# Side-chain substitutions in a nanobody against NusB

The target is the transcription antitermination protein NusB from Veillonella.

Target sequence: MKQNRNRRQARLYAFQSLYAKEFHNPEETVIMPEEESNSNGAMDVAYAEAIINGVTANQSILDELLQAHSPKRKIGQLGAVERNVLRLAAWELTVSPEAINPRIVINEAVQLAKDFGSDKGYKFINAVLDAIAKEKQVKKDSPAVAVENESEVKSDVKAR

Starting nanobody, numbered sequentially along the chain: QVQLVESGGGMVQPGGSLRLSCAASGFTFSRAFMSWVRRAPGKGPEWVSSIFPHFGVALYADSVKGRFTISRDNAKNTLYLQMNSLKPEDTALYYCAKLKKGKMYEYDDWGQGTQVTVSS

Predicted complex (target, then binder):
């Protein structure tokens, strides 16, 4: 919500930078410009850089993870928007040192896909990321993930 | 309907400058990835530069990097290309183009172009 506007802008900038690298040699660095925002706050530049650097450094592992949850589609055959939204979100879910609520990660990824991607790409993105998030919740009981699981996983409570 | 109207071309001596403009209508310009593409005599289309919807994120072909600056004004639905230190090799018909969603080098729409001629 209002506390997340700086992070939303950071994701947008990071997505655009990652997408831009597909136009050029992957070794080229996209210069992050200073920008006067039309939003309620300045972009979280450190977070944008963390995303860009984290995805770039971990791209092969992230692509393998995404491929495992996309058995019928090769990651290289996706549109560049969808591929880079998935990489960004997968990094937030699995590699980021900060525990981030998976629902927020998925919602932000779906919004990027709707804004910039194909008309149907957001459904695929939602399915892949939801599968990754469920796998992570089974393997890890971090405090942030556990809190979200208790508020989100009514099935565990209802099963009693 | 999508319309892209380029202007600002002309004749200029080597080392000169020109500023191209592209008036856009018929789509949400502020969400579009936009490009300049040029076609030199006897050659196919050559990508020149692209600009992203936000933050002034831009890409340039190596042949124009450092000499050309792409920019946009989302309030005026206008794309610009500032061309400095022009060379005879920059002579071409310059097109404003709207990048197809989800694609890197495919264009939904482009204009009729504006001629840039660099000669002594």
């Amino acid at each position: 919500m209002k506390q997340n506007r700086n992070r939303r802008q950071a994701r947008l900038y990071a997505f655009q930078s990652l997408y831009a690298k597909e136009f050029h040699n992957p070794e080229e660095t996209v210069i992050m410009p200073e920008e006067e925002s039309n939003s309620n706050g300045a972009m979280d530049v450190a977070y944008a850089e963390a995303i860009i650097n984290g995805v770039t450094a971990n791209q092969s592992i992230l692509d393998e993870l995404l491929q495992a949850h996309s058995p019928k589609r090769k990651i290289g055959q996706l549109g560049a928007v969808e591929r880079n939204v998935l990489r960004l979100a997968a990094w937030e879910l699995t590699v980021s040192p900060e525990a981030i609520n998976p629902r927020i990660v998925i919602n932000e990824a779906v919004q990027l896909a709707k804004d910039f991607g194909s008309d149907k790409g957001y459904k695929f993105i939602n399915a892949v990321l939801d599968a990754i998030a469920k796998e992570k919740q089974v393997k890890k009981d971090s405090p942030a993930v556990a809190v979200e699981n208790e508020s989100e996983v009514k099935s565990d409570v209802k099963a009693r | 309907q999508v319309q892209l109207v380029e202007s600002g071309g002309g004749m200029v001596q080597p080392g000169g400058s020109l500023r191209l403009s592209c008036a856009a209508s018929g789509f949400t310009f502020s969400r579009a990835f936009m490009s300049w593409v040029r076609r030199a005599p006897g050659k196919g289309p050559e990508w020149v530069s692209s600009i992203f919807p936000h933050f002034g994120v831009a890409l340039y072909a190596d042949s124009v990097k450092g000499r050309f600056t792409i920019s946009r004004d989302n309030a005026k639905n206008t794309l610009y290309l500032q061309m400095n230190s022009l060379k005879p090799e920059d002579t071409a018909l310059y097109y404003c183009a709207k990048l197809k969603k989800g694609k890197m080098y495919e264009y939904d729409d482009w204009g009729q172009g504006t001629q840039v001629t660099v000669s002594s």

All structures and outcomes here are computed rather than measured, so every effect on binding is a prediction.

## 1. Position 33

The first design has methionine in place of the binder's Phe33, a CDR1 residue resting against NusB's Tyr19 and Phe116. Predicted binding with this substitution worsens relative to the parent, the best design so far. No reliable pose emerges, but a flexible methionine may fit these aromatic neighbours less well than a flat ring.

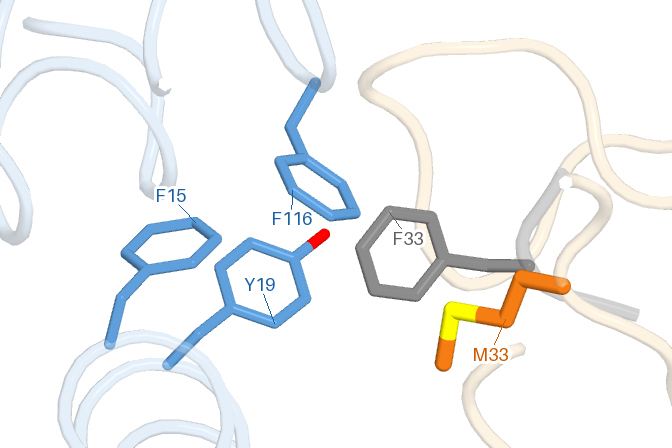
Methionine (orange) in place of Phe33 (gray), with target residues Phe15, Tyr19 and Phe116 (blue). In every panel, a dashed line is a polar contact in that particular model; only those that persist from model to model count as bonds in the text.

## 2. Position 105

Glycine in place of Tyr105 removes a CDR3 side chain that lies against NusB's Phe23 and hydrogen-bonds to its backbone. Under this substitution, the interface is expected to weaken. The new geometry is uncertain; loss of the ring and greater loop flexibility could both contribute.

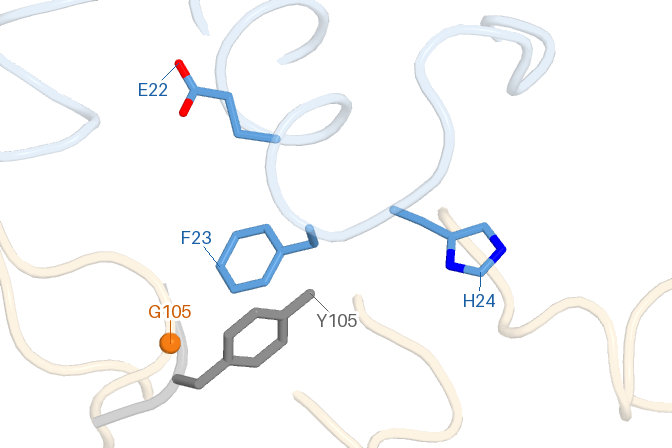
Glycine in place of Tyr105, with target residues Glu22, Phe23 and His24.

## 3. Position 55

This design has leucine in place of Phe55, whose ring extends from CDR2 to NusB's Gln9, Leu12, Tyr13 and Met43. Modelled affinity is diminished versus the parent. The complex cannot be placed with confidence, though leucine, while also hydrophobic, may cover too little of this broad patch.

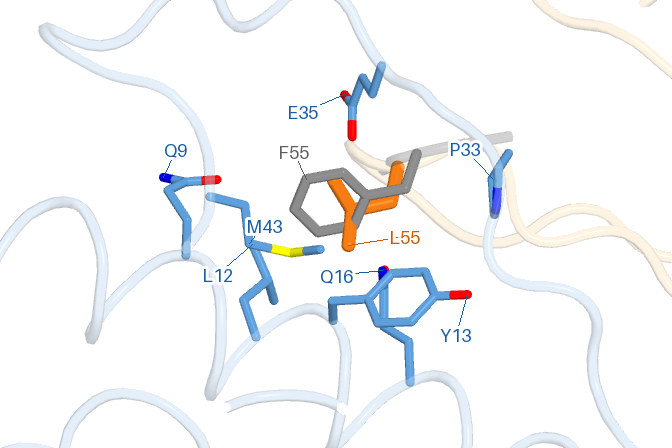
Leucine in place of Phe55, overlaid on the parent's pose, with target residues including Gln9, Leu12, Tyr13 and Met43.

## 4. Position 54

Serine stands in place of His54, a CDR2 residue that contacts NusB's Leu12 and Gln16 and forms a backbone hydrogen bond with the latter. Carrying serine, the binder is predicted to bind better than the parent, and this design becomes the new parent. Ser54 gives up the packing, keeps the backbone bond and adds a hydrogen bond to Gln16. A small hydroxyl group plausibly suits the glutamine better than a bulky ring does.

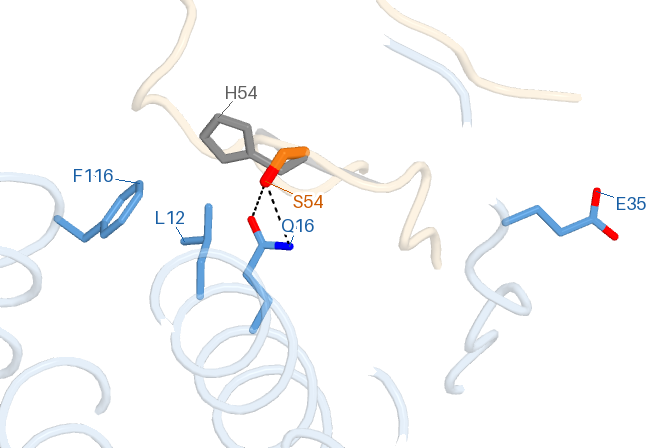
Serine in place of His54, with target residues Leu12, Gln16, Glu35 and Phe116.

## 5. Positions 52, 55 and 101

This design combines threonine in place of Phe52, arginine in place of Phe55 and tyrosine in place of Lys101. In CDR2, Phe52 covers NusB's Gln16, Tyr19, Ala20 and Phe23, and Phe55 meets its Leu12, Tyr13 and Met43; Lys101, in CDR3, touches its Phe116 and Gly117. The combination is predicted to disfavor complex formation. No dependable pose results. Replacing aromatic rings with polar groups probably costs packing, although the individual effects cannot be separated.

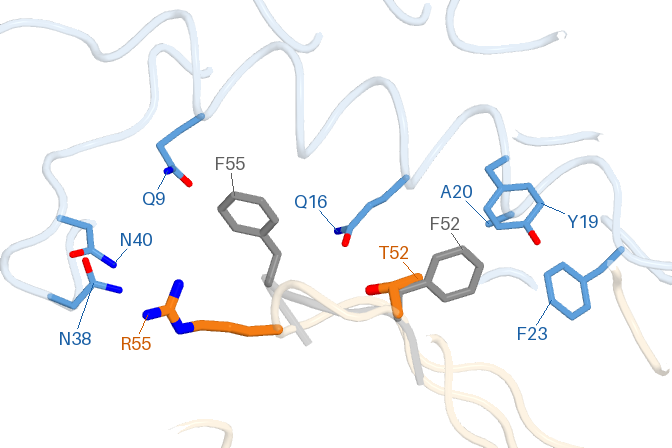
Arginine in place of Phe55 and threonine in place of Phe52, overlaid on the parent's pose, with target residues including Gln9, Gln16, Tyr19 and Phe23.

## 6. Position 104

Phenylalanine in place of Met104 alters a CDR3 residue lying against NusB's Glu22, Phe23 and Ala80. If this substitution is engineered into the binder, the target is expected to find it a looser partner. The new contacts are unresolved, but a rigid ring may not fit where methionine can bend.

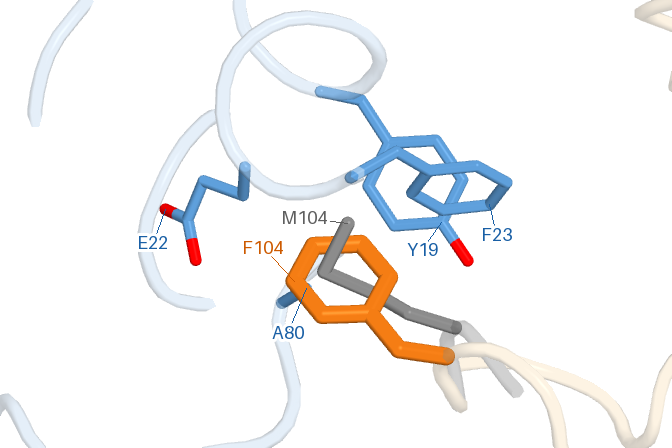
Phenylalanine in place of Met104, with target residues Tyr19, Glu22, Phe23 and Ala80.

## 7. Position 57

Here CDR2 has isoleucine in place of Val57, which only grazes NusB's Tyr13 and Gln16. Predicted binding with isoleucine improves greatly, and the substitution is carried forward. Ile57 packs against both residues, suggesting that its extra carbon fills a gap beside the helix. Elsewhere, binder Leu59 gains contact with target Ala20, while binder Lys65 loses a salt bridge to target Glu28 and binder Lys101 leaves target Gly117.

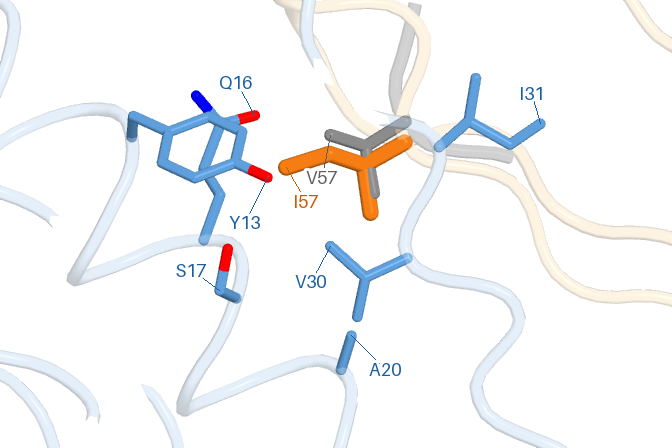
Isoleucine in place of Val57, with target residues including Tyr13, Gln16 and Val30.

## 8. Positions 55, 57 and 105

The substitutions are proline in place of Phe55, arginine in place of Ile57 and asparagine in place of Tyr105. The CDR2 pair covers the patch around NusB's Tyr13, while Tyr105 touches its Phe23 and His24 and bonds to the His24 backbone. Under these substitutions, the modelled interface becomes far weaker. No trustworthy pose is available, but lost hydrophobic cover and a proline-constrained loop are possible causes.

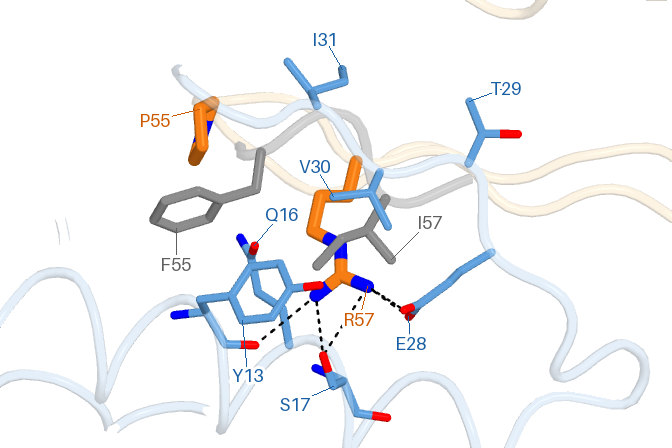
Arginine in place of Ile57 and proline in place of Phe55, with target residues including Tyr13, Gln16 and Glu28.

## 9. Position 53

Leucine stands in place of Pro53, a CDR2 residue seated on NusB's Phe116. Carrying leucine, the binder is predicted to bind far worse than the parent. Leu53 keeps that contact, reaches target Leu12 and Gln16, and makes a backbone hydrogen bond to Gln16; binder Ile57 and Lys101 also gain contacts. However, Ser54 loses its hydrogen bonding to that glutamine. Proline may hold the loop in a shape worth more than the added packing.

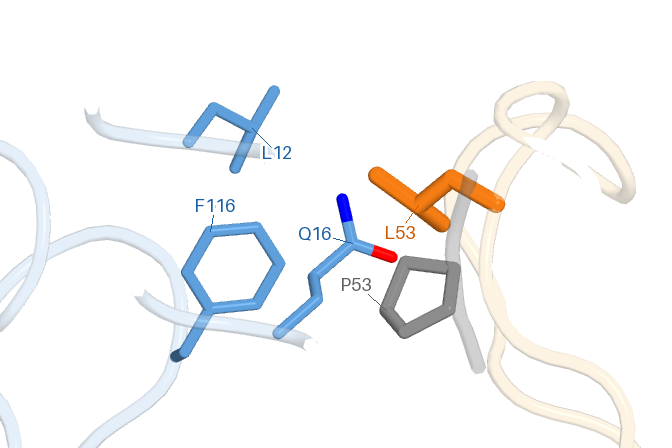
Leucine in place of Pro53, with target residues Leu12, Gln16 and Phe116.

## 10. Position 102

This design has tyrosine in place of Gly102, in CDR3, whose backbone hydrogen-bonds to that of NusB's Ala80. In the predictions, tyrosine likely disfavors complex formation. It meets target Ser118 instead, and binder Lys103 loses its backbone bond to target Tyr19. Glycine probably permits a close main-chain approach that a large side chain prevents.

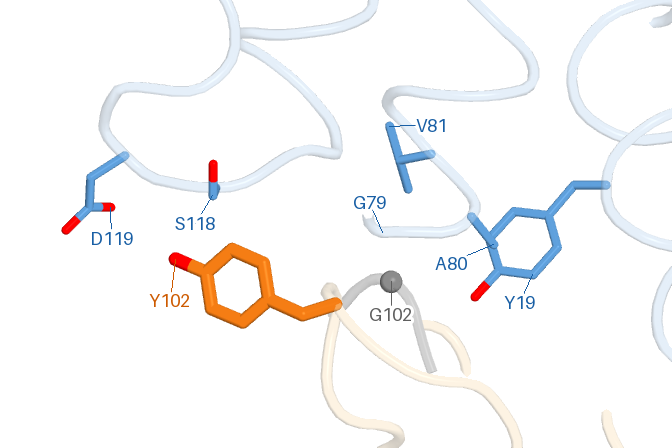
Tyrosine in place of Gly102, with target residues including Tyr19, Ala80 and Ser118.

## 11. Position 56

Glutamate in place of Gly56 changes a CDR2 position with no persistent target contact. With glutamate built in, the binder is expected to be a looser partner. Glu56 likewise makes no lasting contact. Binder Phe55 leaves target Gln9, while binder Trp47 and Tyr105 gain interactions with target His24. These shifts do not clearly explain the result; the loop may need glycine's conformational freedom.

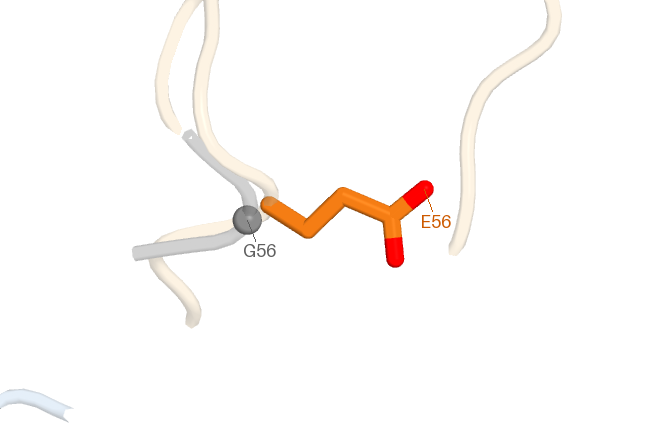
Glutamate in place of Gly56, with no target residue near enough to draw.

## 12. Positions 58, 59 and 103

This design has threonine in place of Ala58 and arginine in place of Leu59 in CDR2, with serine in place of Lys103 in CDR3. Ala58 brushes NusB's Thr29 and Ile31, Leu59 rests on its Ala20 and Phe23, and Lys103 forms a backbone hydrogen bond to its Tyr19. Computed affinity is improved over the parent, and all three substitutions are carried forward.

Arg59 hydrogen-bonds to the backbone of target Ala20, His24, Asn25 and Glu28, and lies along Phe23, Asn25 and Glu28. Thr58 makes only glancing contact, and Ser103 keeps the backbone bond. Binder Trp47 and Ser50 gain packing on the same target loop, while Tyr105 loses its packing on target Phe23. Arginine's guanidinium group suits exposed backbone carbonyls, but this design alone cannot assign it the gain.

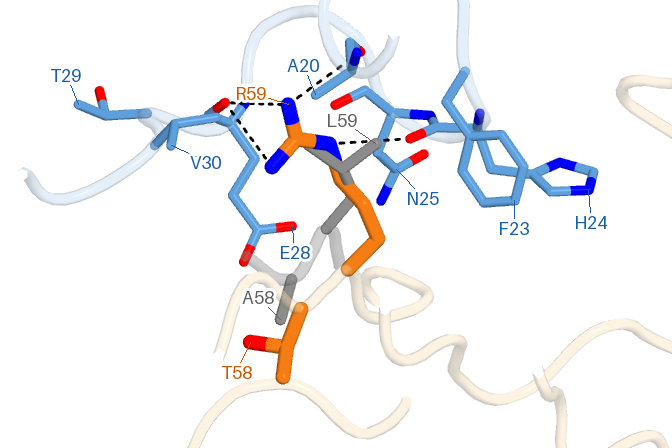
Arginine in place of Leu59 and threonine in place of Ala58, with target residues including Ala20, His24, Asn25 and Glu28.

## 13. Positions 52, 101 and 103

Alanine in place of Phe52 accompanies arginine in place of Lys101 and threonine in place of Ser103. Phe52 covers NusB's Gln16, Tyr19, Ala20 and Phe23; Lys101 bonds to its Lys114 backbone and touches its Phe116 and Gly117; Ser103 bonds to its Tyr19. Binding with this set is predicted to worsen sharply. Ala52 reaches only Gln16, Arg101 trades packing for a bond to the Gly117 backbone, and Thr103 behaves as serine did. Despite some gains elsewhere, binder Arg59 loses part of its network. The missing ring is a plausible cause, though not an isolated one.

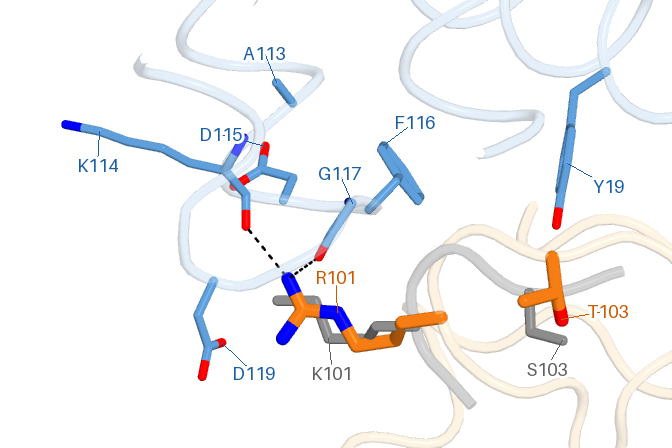
Arginine in place of Lys101 and threonine in place of Ser103, with target residues including Tyr19, Lys114, Phe116 and Gly117.

## 14. Positions 54, 57 and 59

CDR2 receives tyrosine in place of Ser54, valine in place of Ile57 and leucine in place of Arg59. In the parent, these respectively bond to NusB's Gln16, pack against its Tyr13, Gln16 and Val30, and engage its backbone between Ala20 and Glu28. Under these substitutions, the interface is expected to become much weaker. The pose is uncertain, but lost hydrogen bonding and reduced packing may act together.

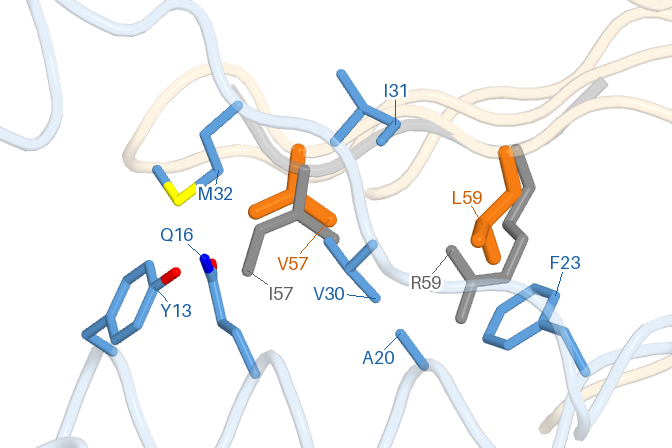
Leucine in place of Arg59 and valine in place of Ile57, with target residues including Tyr13, Gln16, Ala20 and Phe23.

## 15. Position 59

Leucine in place of Arg59 now appears alone, replacing the side chain that bonds to the backbone of NusB's Ala20, His24, Asn25 and Glu28. Predicted affinity is greatly diminished versus the parent. Leu59 touches only target Phe23, with which binder Ser50 loses contact. Because Thr58 and Ser103 remain, the comparison isolates arginine and suggests that its hydrogen bonds drive the gain in design 12.

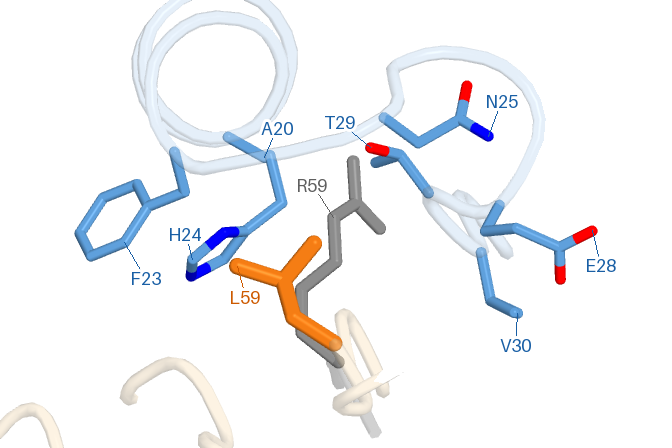
Leucine in place of Arg59, with target residues including Ala20, Phe23, His24, Asn25 and Glu28.

## 16. Positions 52, 55 and 102

This design has methionine in place of Phe52, threonine in place of Phe55 and glutamate in place of Gly102. The rings cover the patches around NusB's Tyr19 and Tyr13, and the glycine backbone bonds to that of its Phe116. The set is predicted to disfavor complex formation strongly. Met52 misses target Phe23; Thr55 bonds to target Gln16 but loses Gln9, Pro33 and Met43; Glu102 loses the backbone bond. New polar contacts apparently cannot offset the combined losses.

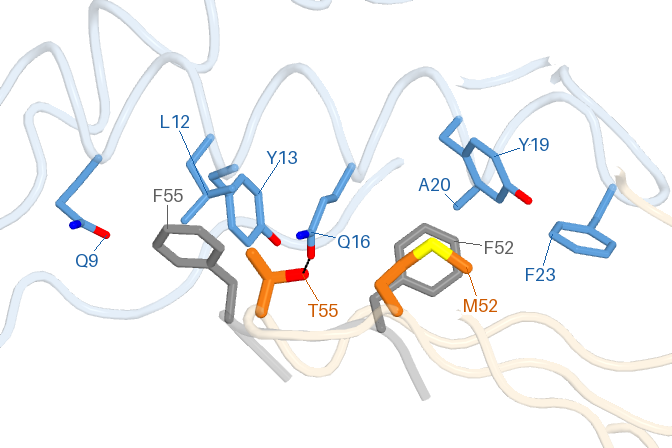
Threonine in place of Phe55 and methionine in place of Phe52, with target residues including Tyr13, Gln16, Tyr19 and Phe23.

## 17. Positions 59, 99 and 101

Lysine in place of Arg59 joins tryptophan in place of Leu99 and asparagine in place of Lys101. Arg59 engages the backbone around NusB's His24; in CDR3, Leu99 touches its Phe23, and Lys101 its Lys114, Phe116 and Gly117. If these substitutions are introduced, the target is expected to find the binder a far looser partner. Lys59 rests on target Ala20 and Phe23 without hydrogen bonding, Trp99 adds target Tyr19, and Asn101 scarcely reaches the surface. Positive charge alone seems not to replace arginine, although the CDR3 changes may share the cost.

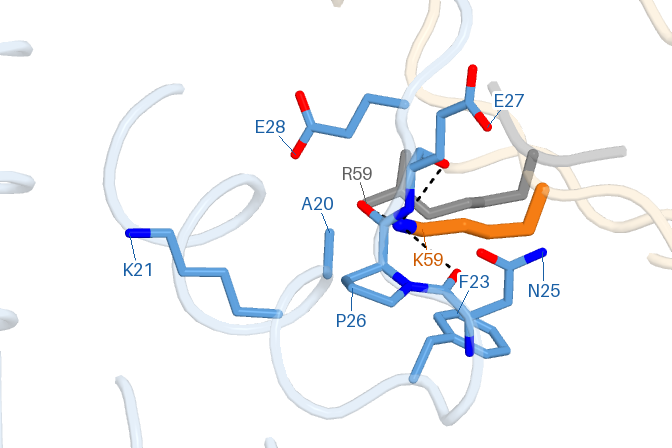
Lysine in place of Arg59, with target residues including Ala20, Phe23, Asn25 and Glu28.

## What NusB asks of a binder

Design 12 is the best overall and is predicted to bind far better than the start, with moderate confidence in its modelled interface. It carries Ser54, Ile57, Thr58, Arg59 and Ser103.

Its sequence is: QVQLVESGGGMVQPGGSLRLSCAASGFTFSRAFMSWVRRAPGKGPEWVSSIFPSFGITRYADSVKGRFTISRDNAKNTLYLQMNSLKPEDTALYYCAKLKKGSMYEYDDWGQGTQVTVSS

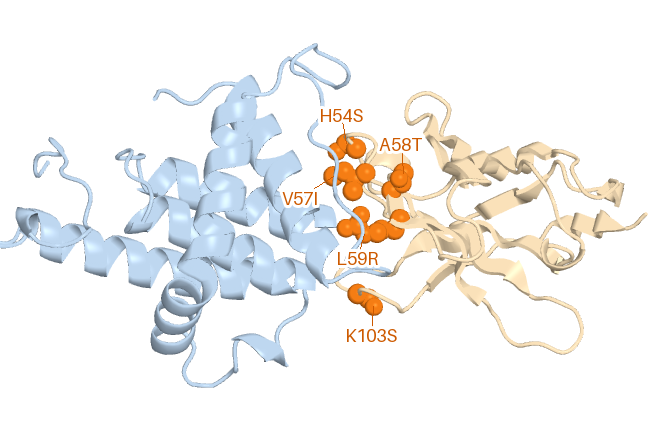
The whole final complex, with the target pale blue, the binder pale orange and side chains that differ from the start as orange spheres.

The predictions favor an interface carried largely by CDR2. Aromatic rings at binder positions 52 and 55 and isoleucine at 57 cover NusB's helical surface from Gln9 to Ala20. A small hydrogen-bonding residue at 54 meets target Gln16, apparently supported by proline at 53. Arginine at 59 engages the backbone of the adjoining target loop, whereas Thr58 and Ser103 have no separately established benefit.

Around this core, the predictions favor keeping binder Phe33 against target Tyr19, flexible Met104 beside target Phe23, and glycine at binder positions 56 and 102. Tyrosine is preferred to glycine at 105, although it is not among the final contacts. They disfavor shrinking the aromatic side chains, replacing these glycines or the proline with larger residues, and giving up Arg59, even in designs that gain contacts elsewhere.